The site on this target, a DUF4160 domain-containing protein from Gemmatimonadota, poses a mixed chemical problem. It spans a proline-rich loop, a stretch of strand and a helical face where leucine and alanine lie among charged residues. A binder, here a nanobody, has to cover the nonpolar patches without stranding the polar groups beside them. All structures and binding effects described here are computed, and none has been measured.

Target sequence: MVKVQDEGAFRVYVYSPPREHQPPHVHVECTRGGEVLIRLSDQDSPPSLWQNHHMNAPDAREALRIVEKHQLRFLEEWRKLHG

Starting nanobody: EVQLQASGGGFVQPGGSLRLSCAASGSTDDISAMGWFRQAPGKEREFVSAISGFIPGLSYYADSVKGRFTISRDNSKNTVYLQMNSLRAEDTATYYCAPRTASGLSDEYDYWGQGTQVTVSS

Structure prediction before any mutation:
Amino acid sequence: MVKVQDEGAFRVYVYSPPREHQPPHVHVECTRGGEVLIRLSDQDSPPSLWQNHHMNAPDAREALRIVEKHQLRFLEEWRKLHG
Amino acid sequence: EVQLQASGGGFVQPGGSLRLSCAASGSTDDISAMGWFRQAPGKEREFVSAISGFIPGLSYYADSVKGRFTISRDNSKNTVYLQMNSLRAEDTATYYCAPRTASGLSDEYDYWGQGTQVTVSS
């Protein structure tokens, strides 16, 4: 996995390819706890919350905002790792 | 819960312009984005444009409308606009606005409301 952003309490990662096709996404961890998977959309729509592993709602909303702010770059990083 | 009302459709000649409005009422605290979609008879609904609820000035457009349509927001009125210029016959459709909530575990927009008809004909 590659850390693509470090922002306040949040760390954003692009994971190495799995064996199966998955939509573009990032993992966001919070120092207060929890992890969310946020689906990256292409340039046609904003990102969306895909999975939430024990992150509270306020932190998940902030994670989504951070990902939206950097979505195009994260999508470029995802494509680098997934070909 | 948020409620959306789309308006501003009409008849226009090719090359003309229209401005659609999407007025929001109810709770808007949880809205991450406001989107415009359209559906022509016999076709599936397609994405047109969206504006971020989080990041001022950040907007999204389908390739088919880039350079011709502009989405904007008036926060004081909780209203999103879609300025449609250089209209073409293929823009004929019912246009819908819909919100996406920040707390949802879905990339779907949550509520579509009534649409407004746009007809581009010579």
């Amino acid at each position: 996995m590659v850390k693509v952003q470090d922002e306040g309490a949040f760390r954003v990662y692009v994971y190495s390819p799995p064996r199966e096709h998955q939509p573009p996404h990032v993992h966001v961890e919070c120092t207060r706890g929890g992890e969310v998977l946020i689906r990256l959309s292409d340039q046609d729509s904003p990102p969306s919350l895909w999975q939430n592993h024990h992150m509270n709602a306020p932190d998940a909303r902030e994670a989504l905002r951070i990902v939206e702010k950097h979505q195009l770059r994260f999508l470029e990083e995802w494509r680098k790792l997934h070909g | 819960e948020v409620q959306l009302q789309a308006s501003g459709g009409g008849f226009v000649q090719p090359g003309g312009s229209l401005r659609l409005s999407c007025a929001a009422s109810g709770s808007t605290d949880d809205i991450s984005a406001m989107g415009w979609f359209r559906q022509a008879p016999g076709k599936e609904r397609e994405f047109v444009s969206a504006i971020s609820g989080f990041i001022p000035g950040l907007s999204y457009y389908a390739d088919s409308v880039k350079g011709r349509f502009t989405i904007s927001r008036d926060n004081s009125k909780n209203t999103v606009y879609l300025q449609m210029n250089s209209l073409r016959a293929e823009d004929t459709a019912t246009y819908y606005c819909a919100p996406r909530t920040a707390s949802g575990l879905s990339d779907e927009y949550d509520y579509w409301g009534q649409g407004t008809q746009v007809t581009v004909s010579s």

Numbering runs sequentially along each chain rather than by an antibody scheme. Each candidate is made from, and compared with, the best design up to that point, called the reference. Edits are always in the binder.

## Candidate 1: R100Y

In CDR3, Arg100 hydrogen-bonds to the backbone of target Pro46 and Pro47. With tyrosine there, predicted binding is greatly improved, and this becomes the reference. The ring lies against target Pro46 and Ser48, while binder Phe47 and Ala50 also close in on Pro46. The proline loop seems to gain more from nonpolar cover than from arginine's hydrogen bonds.

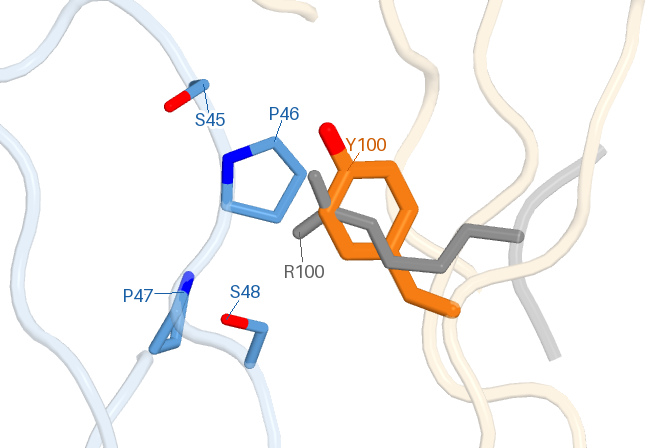
R100Y beside target Ser45 to Ser48, with the old side chain gray, the new one orange and target residues blue. Throughout, dashed lines are the polar contacts of just the one model drawn; only those that persist from model to model count as bonds in the text.

## Candidate 2: F54Y and T101A

Phe54 in CDR2 rests on Arg61, Leu64 and Arg65 of the target helix; Thr101 in CDR3 grazes target Leu49 and Leu64. Predicted affinity falls sharply. The binder repositions, with Tyr54 now at target Glu68 and Lys69 and Ala101 against Leu64. Binder Ser52 and Ile55 lose Glu68. The added hydroxyl may not suit the old location, though either edit could drive the movement.

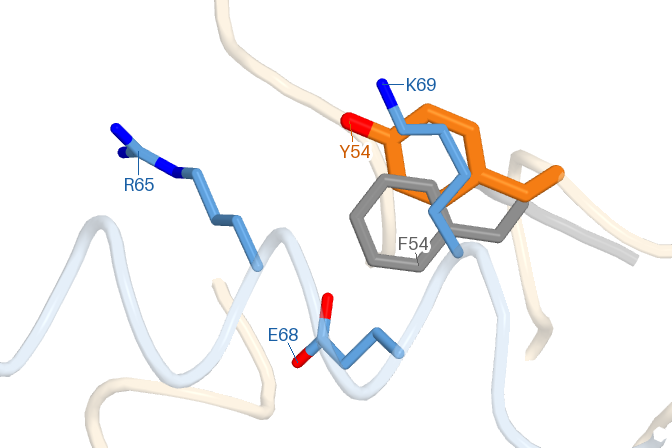
F54Y near target Arg65, Glu68 and Lys69, with the old binder overlaid on the new pose.

## Candidate 3: Y100L and S106P

Tyr100 covers target Pro46 and Ser48, and Ser106 in CDR3 pairs backbone to backbone with target Leu49. The combination is predicted to be very harmful, and the binder can no longer be placed reliably. Proline has no amide hydrogen and could disrupt the strand pairing, but the aromatic ring is lost at the same time.

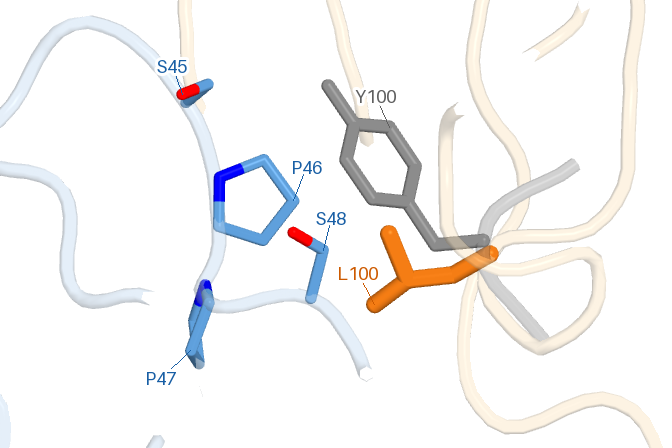
Y100L with target Ser45, Pro46, Pro47 and Ser48.

## Candidate 4: A102Y and G104D

In CDR3, Ala102 sits against target Ala60 and Arg61, and Gly104 brushes target Leu49. Predicted binding is reduced. Tyr102 hydrogen-bonds to Arg61 and reaches target Leu64, while Asp104 finds no lasting partner. Binder Ser106 loses its bonds to Leu49, and binder Asp29 its bond to Arg61. Extra bulk, or the loss of a flexible glycine, may displace the loop.

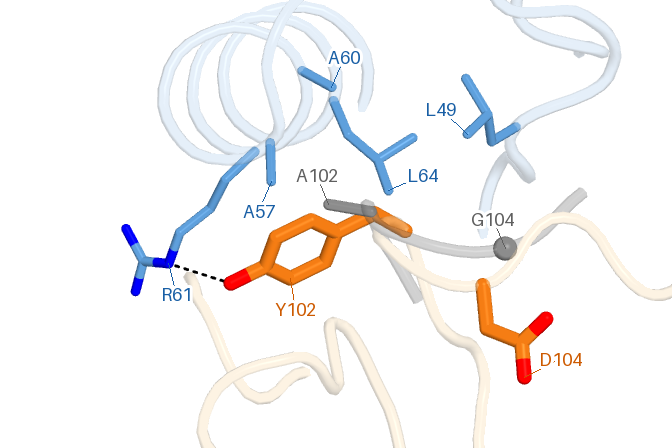
A102Y and G104D with target Leu49, Ala57, Ala60, Arg61 and Leu64.

## Candidate 5: Y100F and L105I

These edits take the hydroxyl from Tyr100, over target Pro46 and Ser48, and move the branch point of Leu105, which contacts target Leu49 and Gln51. Predicted affinity falls. Phe100 keeps the same neighbours, but Ile105 retains only Gln51, and binder Asp107 loses a hydrogen bond to target Trp50. The contacts point toward a poorer fit along the strand, without ruling out a role for the hydroxyl.

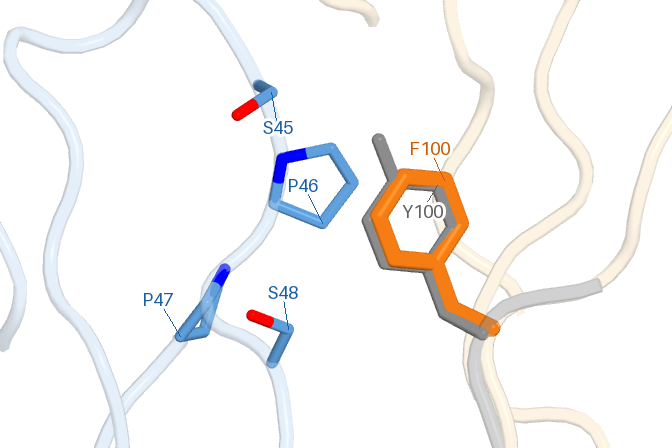
Y100F with target Ser45 to Ser48.

## Candidate 6: A102V

Ala102, next to target Ala60 and Arg61, is now edited alone. Valine is predicted to be harmful. Like tyrosine earlier, it reaches target Leu64 and gives up Ala60. That shared pattern suggests a close approach to the helix that suits a small side chain.

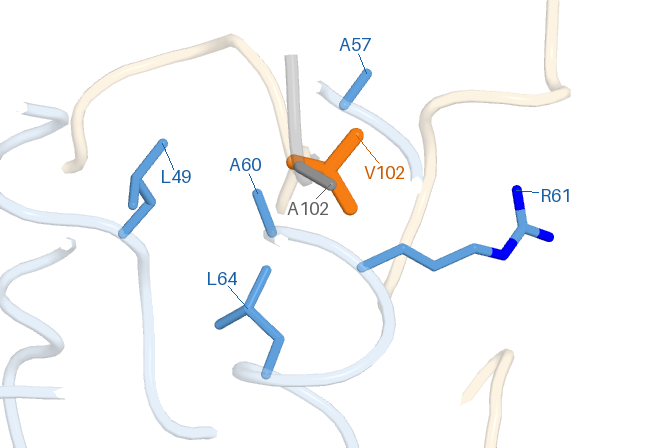
A102V with target Leu49, Ala57, Ala60, Arg61 and Leu64.

## Candidate 7: S32G and L58Y

Ser32 in CDR1 makes only glancing contact with target Leu64, and Leu58 in CDR2 leans on target Glu68. Predicted binding is severely reduced, and no dependable complex emerges. Glycine might loosen CDR1, or tyrosine might crowd the helix, but there are no contacts to decide between them.

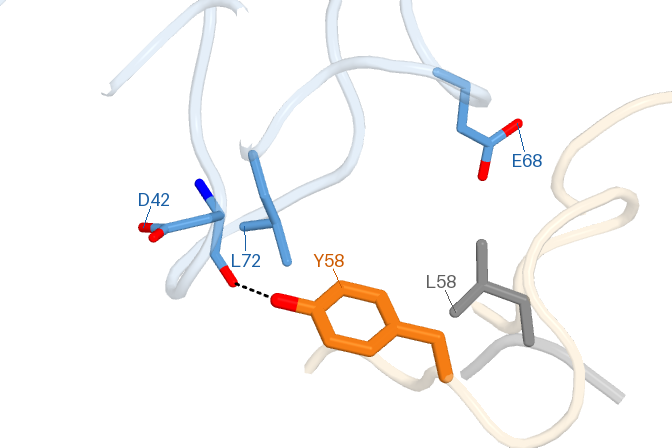
L58Y with target Asp42, Glu68 and Leu72.

## Candidate 8: S32Y and F54L

Ser32, at the edge of target Leu64, grows, while Phe54, spread over target Arg61, Leu64 and Arg65, shrinks. Predicted affinity rises, and both edits enter the reference. Tyr32 takes over Leu64 and hydrogen-bonds to the backbone of target Pro47, bridging helix and loop. Leu54 keeps the arginines, binder Ile55 gains target Arg65 and Lys69, and binder Tyr61 bonds through its backbone to target Asp44. The smaller leucine may make room for the tyrosine, so the credit belongs to the pair.

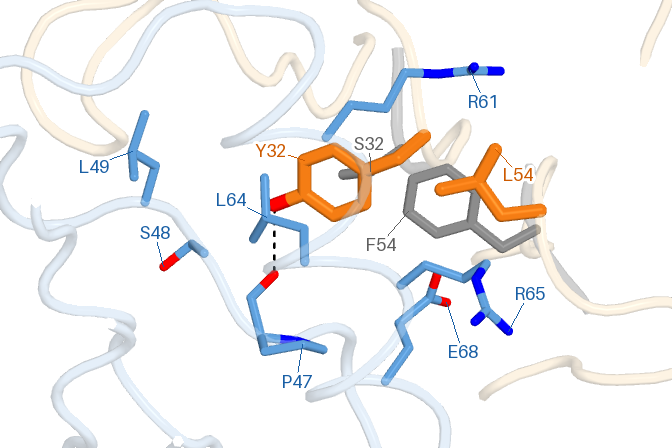
S32Y and F54L with target Pro47, Arg61, Leu64, Arg65 and Glu68.

## Candidate 9: I31S and G53L

Ile31 in CDR1 skims target Arg61, and Gly53 in CDR2 has no consistent partner on the target. Predicted binding is improved, so this is the new reference. Ser31 bonds to Arg61 through its backbone, binder Tyr32 extends to target Glu68, and binder Tyr61 now pairs with the backbone of target Asp44. Leu53 still makes no regular contact. The gain may come from how the loops settle, and cannot be assigned to either edit.

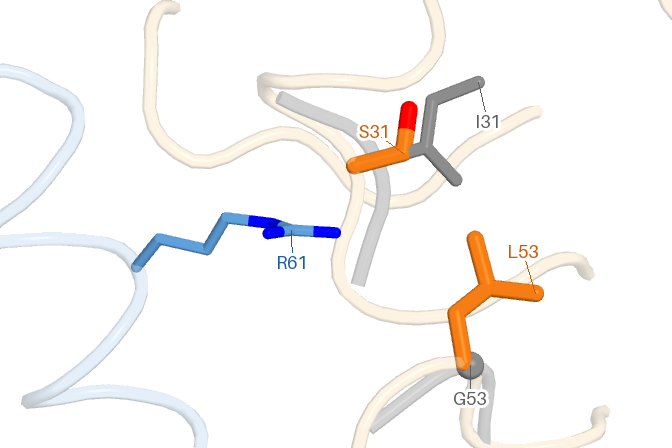
I31S and G53L with target Arg61.

## Candidate 10: I55R

Ile55 in CDR2 lies across target Arg65, Glu68 and Lys69. Arginine here is predicted to be harmful. It still touches Glu68 and Lys69 but forms no salt bridge, and its positive charge ends up near Arg65. Binder Tyr32 also loses Glu68. Repulsion is the likely cost, whereas isoleucine can use the hydrocarbon stems of these residues regardless of their charge.

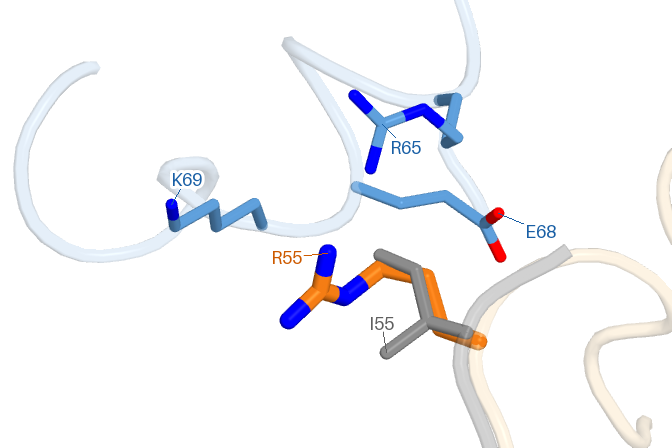
I55R with target Arg65, Glu68 and Lys69.

## Candidate 11: A33L and Y100L

Ala33 in CDR1 lightly touches target Pro46 and Glu68, and Tyr100 rests on Pro46. Predicted affinity drops. Leu33 now meets Pro46, but Leu100 hardly reaches it and binder Ala50 loses it. Binder Asp63 also comes near the similarly negative target Asp44. Leucine at 33 seems a poor substitute for the ring at 100, and may itself crowd the loop.

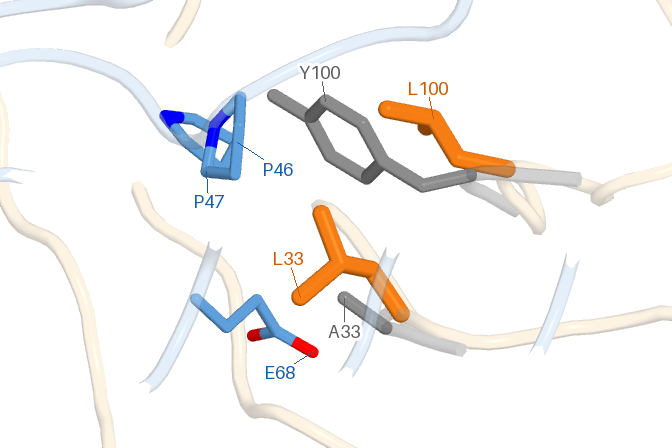
A33L and Y100L with target Pro46, Pro47 and Glu68.

## Candidate 12: Y32H and S52V

Tyr32 links the backbone of target Pro47 to target Leu64 and Glu68, and Ser52 in CDR2 hydrogen-bonds to Glu68. Predicted binding is strongly reduced. His32 preserves the bridge and adds a hydrogen bond to Glu68, but Val52 offers that carboxylate only a nonpolar surface. Binder Tyr61 and Lys66 let go of target Asp44. Replacing the serine hydroxyl is a plausible cause, although the edits are not separated.

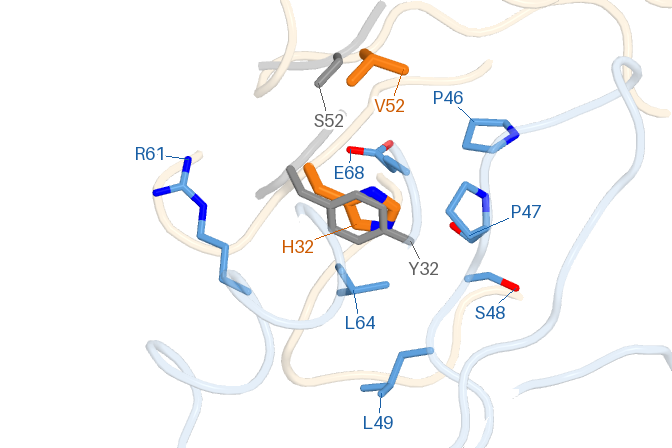
Y32H and S52V with target Pro46, Pro47, Leu64 and Glu68.

## Candidate 13: Y32S and L54F

The starting residues return in place of Tyr32, which spans target Pro47, Leu64 and Glu68, and Leu54, which contacts target Arg61 and Arg65. Predicted affinity falls steeply. Phe54 regains Leu64, but Ser32 only brushes Pro47 and Glu68. Binder Ser31 loses its bond to Arg61, and binder Tyr61 its backbone pairing with target Asp44. This agrees with candidate 8 and suggests that the later gains depend on the Tyr32 and Leu54 pair.

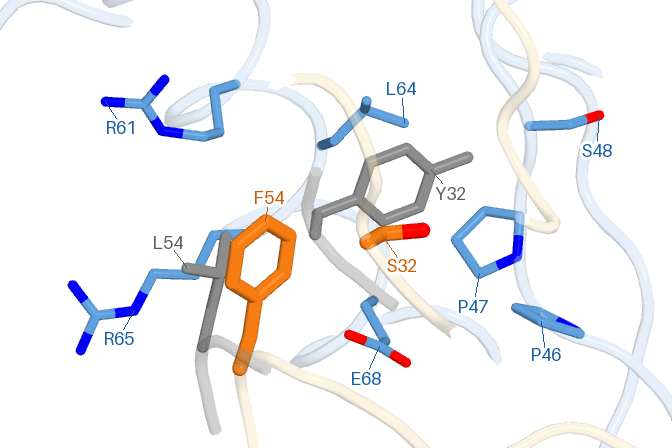
Y32S and L54F with target Pro47, Arg61, Leu64, Arg65 and Glu68.

## Candidate 14: D30Y and D107S

In the reference, both aspartates are peripheral: Asp30 grazes target Ala57 and Arg61, and Asp107 grazes target Trp50. Predicted binding is essentially unchanged, and the reference stays. Tyr30 settles against target Ala57 and Pro58, Ser107 has no stable contact, and binder Leu105 slips off target Leu49 and Gln51. Gain and loss may cancel.

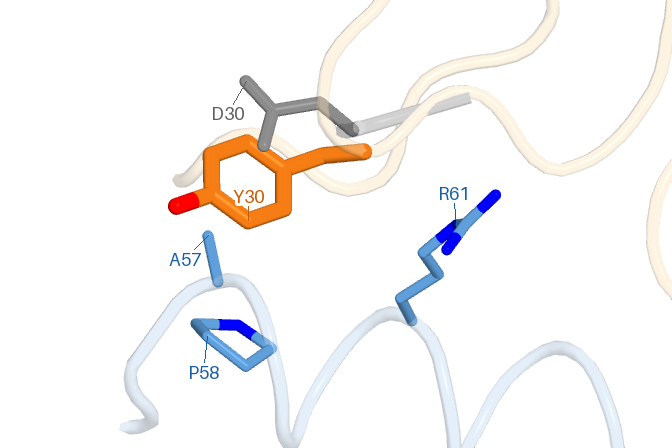
D30Y with target Ala57, Pro58 and Arg61.

## Candidate 15: T28N

Thr28 in CDR1 has only a marginal contact with target Arg61. The edit is predicted to be harmless but brings no benefit, and is not kept. Asn28 does not engage the target, so the position probably lies outside the working interface.

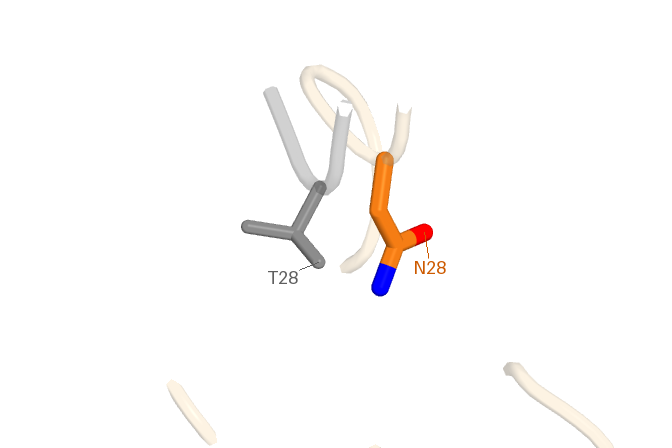
T28N, with no target residue near enough to be drawn.

## Candidate 16: D29Q and S31Q

Asp29 and Ser31 in CDR1 each use their backbone to hydrogen-bond to target Arg61. With glutamines in their place, predicted affinity stays about level, and the reference is retained. The bonds persist, though binder Tyr32 loses target Glu68. Contacts made through the main chain would explain this tolerance of new side chains.

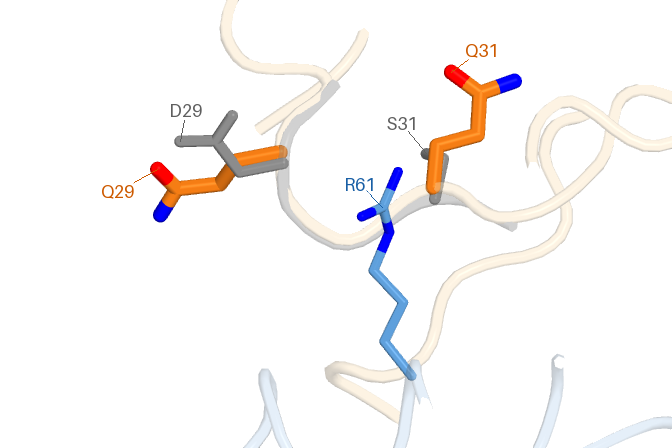
D29Q and S31Q with target Arg61.

## Candidate 17: A33T

Ala33 sits just within reach of target Pro46 and Glu68. Threonine is predicted to be very harmful. It presses on Pro46 and the binder moves, parting Tyr32 from target Glu68, Ile55 from target Arg65, and Tyr61 from the backbone of target Asp44. Together with the leucine of candidate 11, this suggests little room beyond a methyl group.

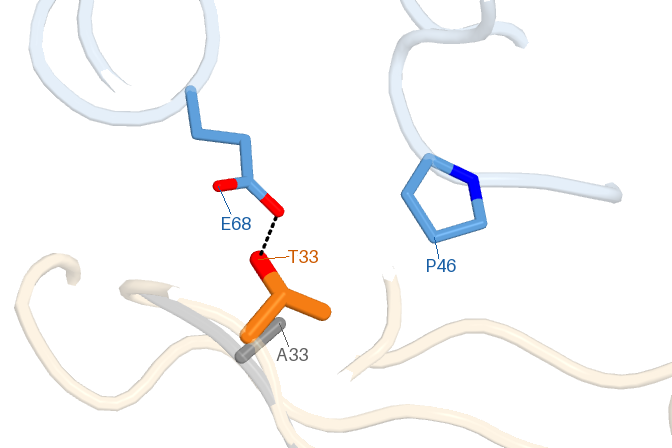
A33T near target Pro46 and Glu68, with the old binder overlaid on the new pose.

## The resulting design

Candidate 9 is the best overall, carrying I31S, S32Y, G53L, F54L and R100Y. Its interface is modelled with confidence, and predicted binding is greatly improved over the start.

Final nanobody: EVQLQASGGGFVQPGGSLRLSCAASGSTDDSYAMGWFRQAPGKEREFVSAISLLIPGLSYYADSVKGRFTISRDNSKNTVYLQMNSLRAEDTATYYCAPYTASGLSDEYDYWGQGTQVTVSS

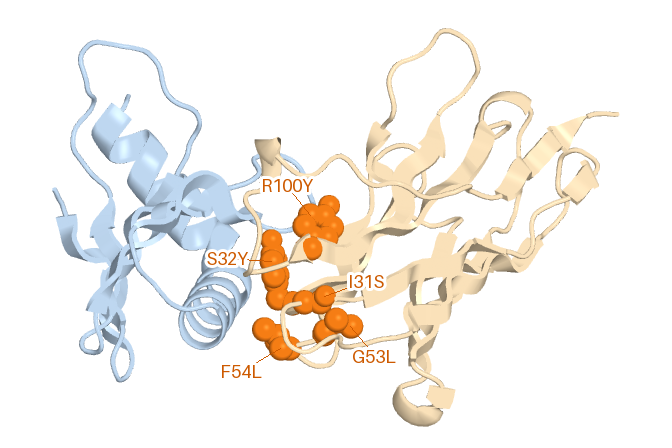
The final complex, with the target pale blue, the binder pale orange and side chains that differ from the start as orange spheres.

## What this target wants

At the target's proline loop, the predictions favor nonpolar cover for Pro46 from binder Tyr100, supported by Phe47, Ala50 and Tyr60. Tyrosine at 100 is the only gain traced to a single edit. Binder Tyr61 and Lys66 hold the neighbouring target Asp44 through backbone bonding and a salt bridge.

On the target helix, they favor Tyr32 bridging from Leu64 to the loop, paired with leucine at 54. Target Glu68 takes hydrogen bonds from binder Ser52 and Tyr60, while uncharged Ile55 and Leu58 lie along the stems of the helix's charged residues. Target Arg61 is met by the CDR1 backbone, where the side chains tried at 28 to 31 appear to have some freedom. At the target strand, the favored arrangement keeps binder Leu105 and the backbone pairing of Ser106 with target Leu49.

The predictions argue against enlarging the alanines at 33 and 102 and against a positive charge at 55. Less certainly, since these edits come in pairs, they also disfavor leucine at 100, valine at 52, tyrosine at 54 or 58, and proline at 106.